The starting design is a 64-residue minibinder that lays two helices against a largely helical patch of a bacterial FMN reductase.

Target: MKIIGLSGSIAGNKTRIAVNYTLKKIKELSPEMEVELVDLADYNMEFSDGRDYRDYTGDTKKLIEKLIQADAYVIGTPTYQSSIPGVLKNVFDLLPVDSFKDKVISIISTAGSEKHYLSAEYQLKPILYYMKAIVVPKYVFLEDKHYRAGEIVADEISFRLERLAQDTLDSIDSYKILLQRKEDSYDF

Starting design: GSRPFLNFDDYTDDEIQQMYQFALDLLDQYESPDGFYDDTEDDRAFIEILREAIEEFEAYLAEQ

Binder Phe22, Leu26 and Phe46 form a hydrophobic center around target Ile134, Tyr175 and Leu178, flanked by salt bridges. All structures and binding effects here are inferred by computation, not observed. Each round mutates the template, meaning the best design so far.

## Round 1: Phe22Thr, Phe46Val

In helix 1, Phe22 rests against target Ile134, Ser171, Ser174, Tyr175 and Leu178. In helix 2, Phe46 meets target Tyr175, Leu178 and Lys182. The prediction: a far worse binder, so the template stays. No reliable pose emerges, probably because two smaller side chains leave the center underfilled.

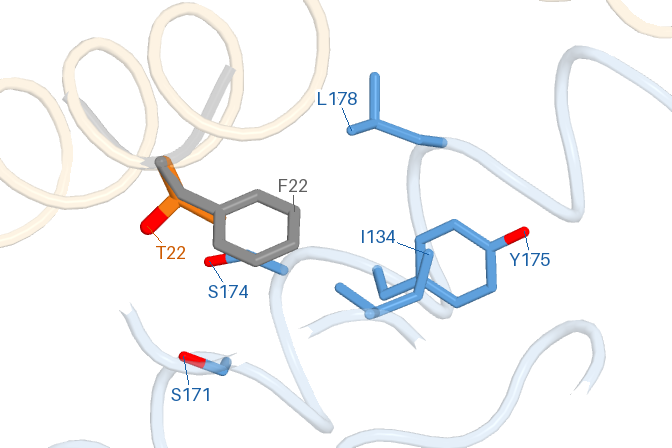
Phe22Thr overlaid on the template's pose, old side chain gray and new orange, with target Ile134, Tyr175 and Leu178 in blue. In every panel, a dashed line is a polar contact in that particular model; some don't hold up in repeat predictions, and the text doesn't count them.

## Round 2: Leu26Pro, Gly35Lys

Leu26 in helix 1 contacts target Ile134 and Tyr175, while loop residue Gly35 grazes target Tyr129. One would expect this variant to bind far more weakly, and it is dropped. Its placement is uncertain; proline plausibly disrupts the helix as well as the packing.

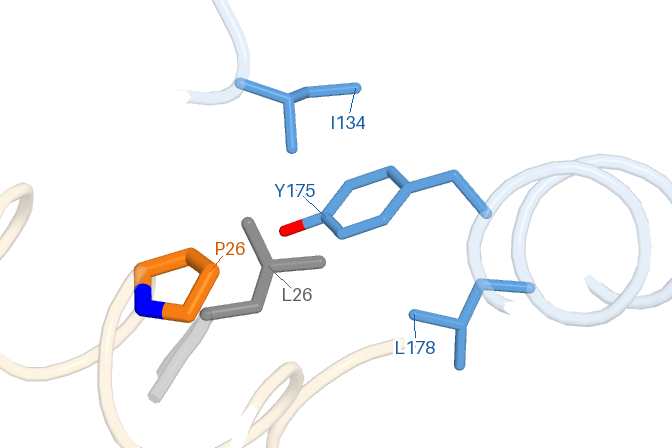
Leu26Pro beside target Ile134, Tyr175 and Leu178.

## Round 3: Leu6Ala, Tyr11Arg, Asp25Val, Phe46Tyr

Loop residues Leu6 and Tyr11 touch target Ile177, the former only faintly. Asp25 in helix 1 meets target Pro137, and Phe46 is central. Introducing these mutations lowers predicted affinity, and none is kept. A buried hydroxyl at position 46 could be costly, but without a dependable pose the cause remains open.

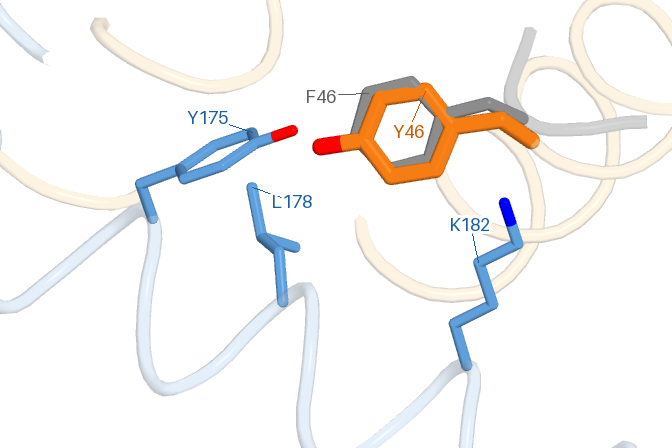
Phe46Tyr beside target Tyr175, Leu178 and Lys182.

## Round 4: Leu26Glu, Asp34Arg, Asp42Glu, Ala45Gly

In helix 2, Asp42 pairs with target Lys101 and Lys182 and hydrogen-bonds to target Tyr186, which binder Ala45 brushes. Leu26 is central, and loop residue Asp34 skims target Pro126 and Tyr129. Computed affinity falls, and the template stands. The pose is unresolved; burying a charge at 26 or lengthening the acid at 42 may contribute.

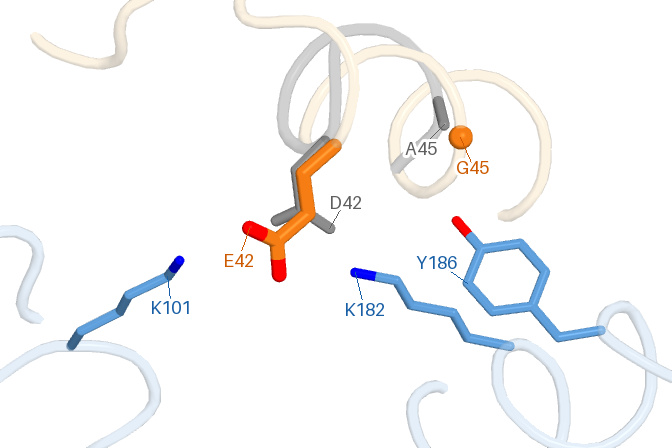
Asp42Glu and Ala45Gly with target Lys101, Lys182 and Tyr186.

## Round 5: Tyr37Phe

Loop residue Tyr37 has no lasting target contact. The prediction: no real change in binding, so tyrosine stays. Phenylalanine also finds no steady partner, though binder Leu6 settles against target Ile177. The hydroxyl seems dispensable here.

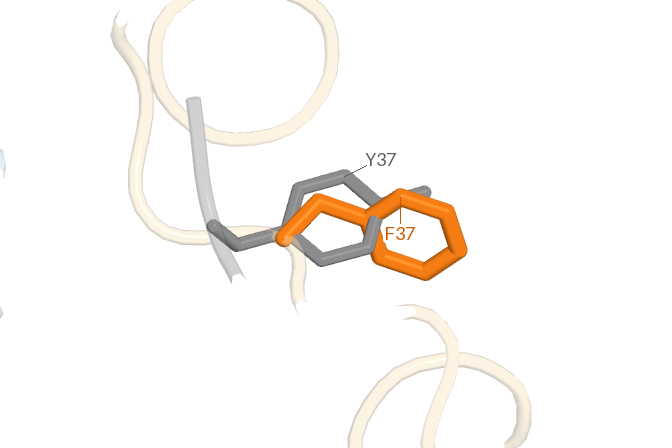
Tyr37Phe, with no target residue near enough to draw.

## Round 6: Phe22His, Ala45Met

Phe22 fills the center, while Ala45 just reaches target Tyr186. One would expect weaker binding from this variant, which is set aside. No clear pose results. Like threonine, histidine may be too small and polar for position 22, though neither is tested alone.

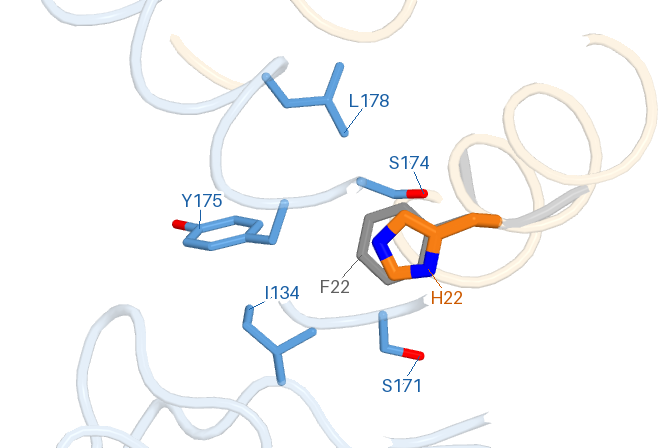
Phe22His overlaid on the template's pose, with target Ile134, Tyr175 and Leu178.

## Round 7: Gly35Pro

Gly35 lightly touches target Tyr129. Introducing proline leaves predicted affinity about unchanged, and glycine remains. That light contact fades and binder Asp38 loses its salt bridge to target Lys132, suggesting that neither is essential.

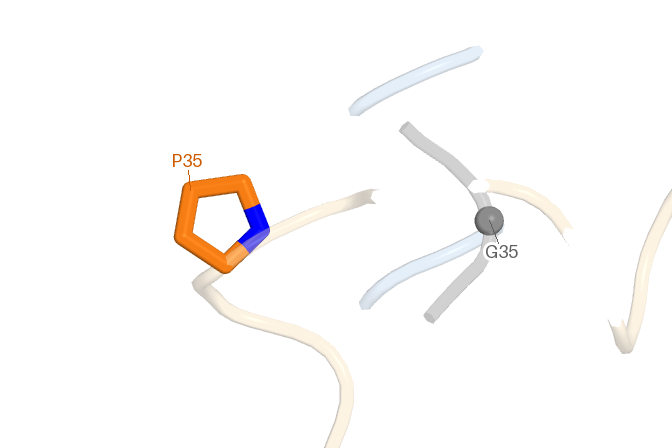
Gly35Pro, with the old binder overlaid on the new pose and no target residue within drawing range.

## Round 8: Phe46Met

Phe46 lies against target Tyr175, Leu178 and Lys182. Introducing methionine raises predicted affinity, and Met46 enters the template. Its partners are the same, so the contacts do not explain the gain. A flexible hydrophobic chain may fit more comfortably than a rigid ring.

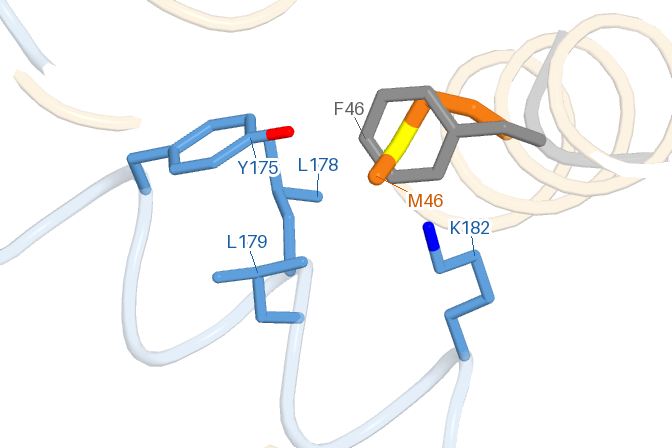
Phe46Met among target Tyr175, Leu178, Leu179 and Lys182.

## Round 9: Phe5Ile, Gln18Ile

Loop residue Phe5 now covers target Ile177 and Arg181. Gln18 in helix 1 touches target Asp170 and hydrogen-bonds to target Ser174. The prediction: much the same binding, so the template holds. Ile5 keeps only the Arg181 contact and Ile18 only the Asp170 contact, so the hydrogen bond appears expendable.

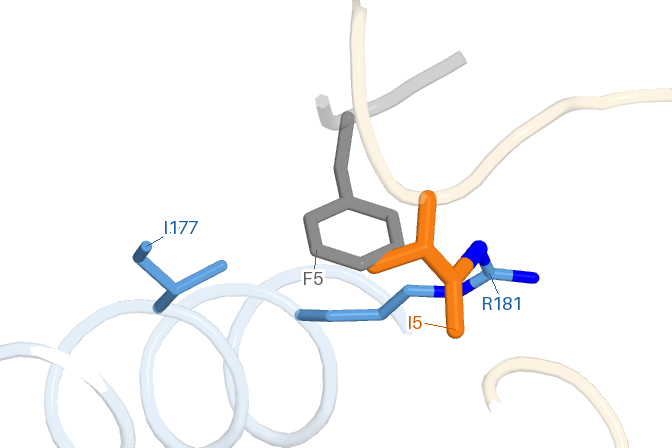
Phe5Ile beside target Ile177 and Arg181.

## Round 10: Leu6Thr

Leu6 grazes target Ile177. One would expect the threonine variant to bind about as tightly, and it is not adopted. Thr6 makes no persistent contact, so the original touch probably contributes little.

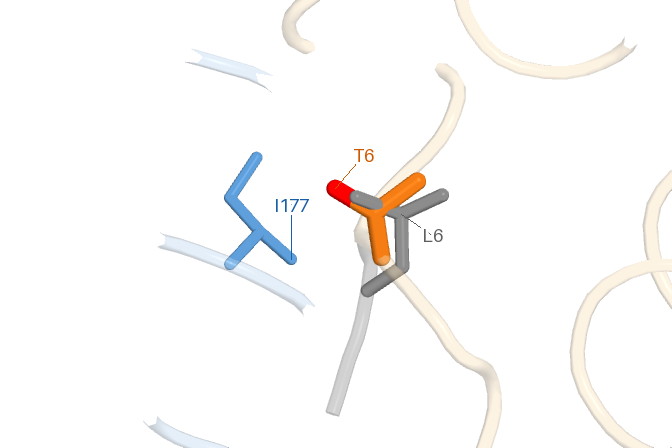
Leu6Thr near target Ile177.

## Round 11: Ala45Pro, Ile49Trp

In this template's helix 2, Ala45 meets target Lys182 and Tyr186, and Ile49 meets target Arg181 and Lys182. Introducing the pair decreases modelled affinity, and both are discarded. Trp49 adds target Ser185, but Pro45 retains only a faint touch on Tyr186. Contacts shift elsewhere too, and binder Asp38 loses its salt bridge. Proline may distort the helix, or tryptophan may crowd it.

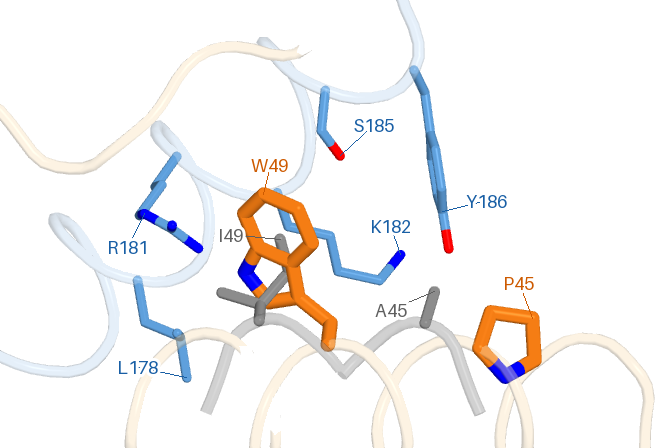
Ile49Trp and Ala45Pro with target Arg181, Lys182, Ser185 and Tyr186.

## Round 12: Arg3Lys, Gln18Ile, Met19Phe, Pro33Met

Arg3 in the opening loop and Pro33 at the end of helix 1 lack steady contacts. Gln18 engages target Asp170 and Ser174, and neighboring Met19 skims target Ser174 and Ile177. Together the mutations raise predicted affinity, and all four are carried forward.

Phe19 now presses on target Ser174 and Ile177, Met33 reaches target Tyr129, and Lys3 makes a backbone hydrogen bond to target Arg181. Ile18 again keeps only Asp170. In the binder's middle loop, Tyr37 gains target Tyr130 while Phe36 and Asp38 lose their partners. Broader hydrophobic coverage may explain the gain, but no single mutation can be credited.

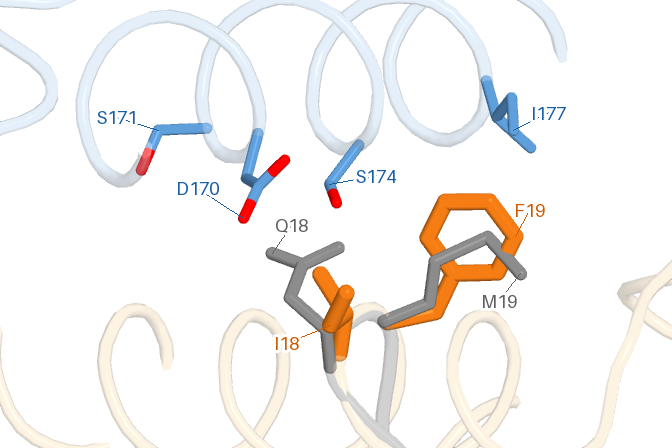
Gln18Ile and Met19Phe with target Asp170, Ser171, Ser174 and Ile177.

## Round 13: Phe5Ile, Phe36Val

Phe5 now contacts target Ile177, Leu178 and Arg181, whereas Phe36 has no stable target partner. The prediction: a better binder, which becomes the template. Contacts at both positions are unchanged and offer no explanation. Since Phe5Ile belongs to a neutral pair in round 9, Val36 or the altered surroundings may matter.

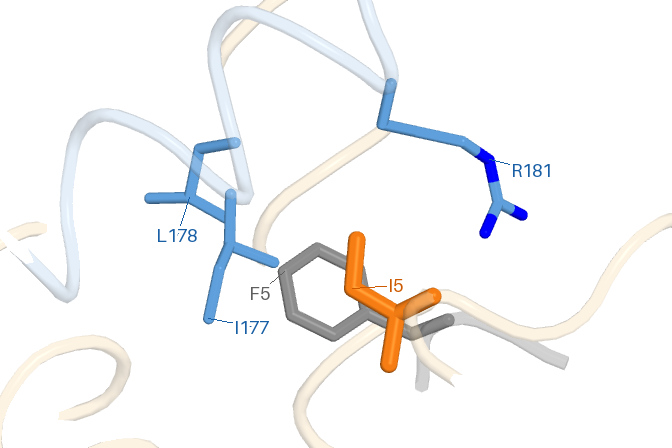
Phe5Ile against target Ile177, Leu178 and Arg181.

## Round 14: Asp43Lys, Ile49Leu

Asp43 in helix 2 forms a salt bridge with target Lys132, and Ile49 leans on target Arg181 and Lys182. One would expect this variant to bind more weakly, so neither mutation stays. Lys43 loses the bridge, and repulsion between lysines is a plausible cause. Leu49 gains target Leu178, but binder Phe22 loses that partner and binder Ile5 loses target Ile177, so disturbed packing may contribute.

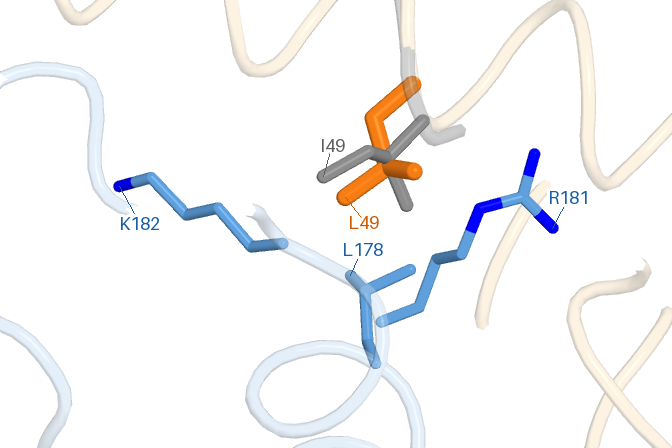
Ile49Leu beside target Leu178, Arg181 and Lys182.

## Round 15: Leu6Val, Ala45Leu

Leu6 now rests on target Ile177, and Ala45 scarcely reaches target Tyr186. Introducing both mutations increases predicted affinity, and both are kept. Val6 holds the same contact, while Leu45 spans target Lys182, Ser185 and Tyr186. Leucine plausibly fills space that alanine leaves open, although its effect is not isolated.

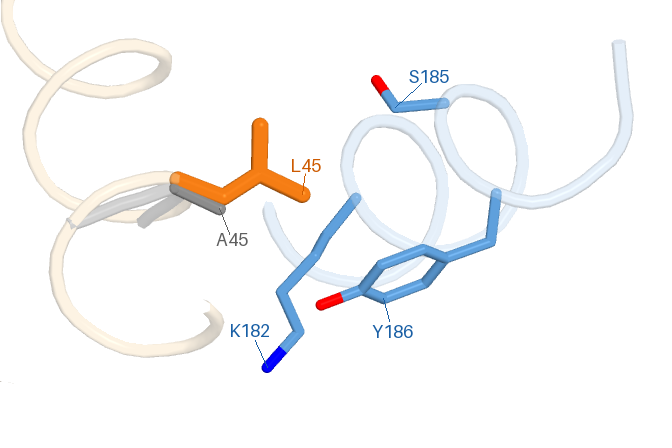
Ala45Leu with target Lys182, Ser185 and Tyr186.

## The final design

Round 15 yields the best design, predicted to bind far better than the start. It carries Arg3Lys, Phe5Ile, Leu6Val, Gln18Ile, Met19Phe, Pro33Met, Phe36Val, Ala45Leu and Phe46Met.

Final design: GSKPIVNFDDYTDDEIQIFYQFALDLLDQYESMDGVYDDTEDDRLMIEILREAIEEFEAYLAEQ

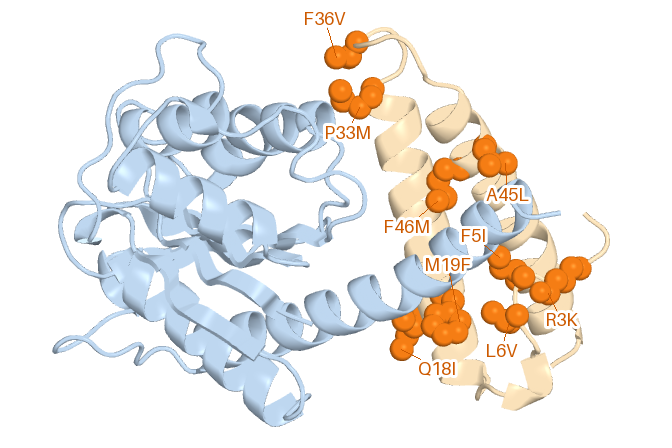
The final complex, target pale blue and binder pale orange, with mutated side chains as orange spheres.

The predictions favor a hydrophobic center of binder Phe22, Leu26 and a flexible Met46 over target Ile134, Tyr175 and Leu178. The preferred designs extend it with nonpolar side chains at binder positions 5, 6, 19, 33 and 45, and keep Ile49. They also retain acids at 42 and 43 facing the target's lysines, and binder Gln29, never varied, which hydrogen-bonds to the target backbone.

Although the evidence comes from combined mutations, the predictions argue against small or polar residues in the center, proline within either helix, and a positive charge at binder position 43.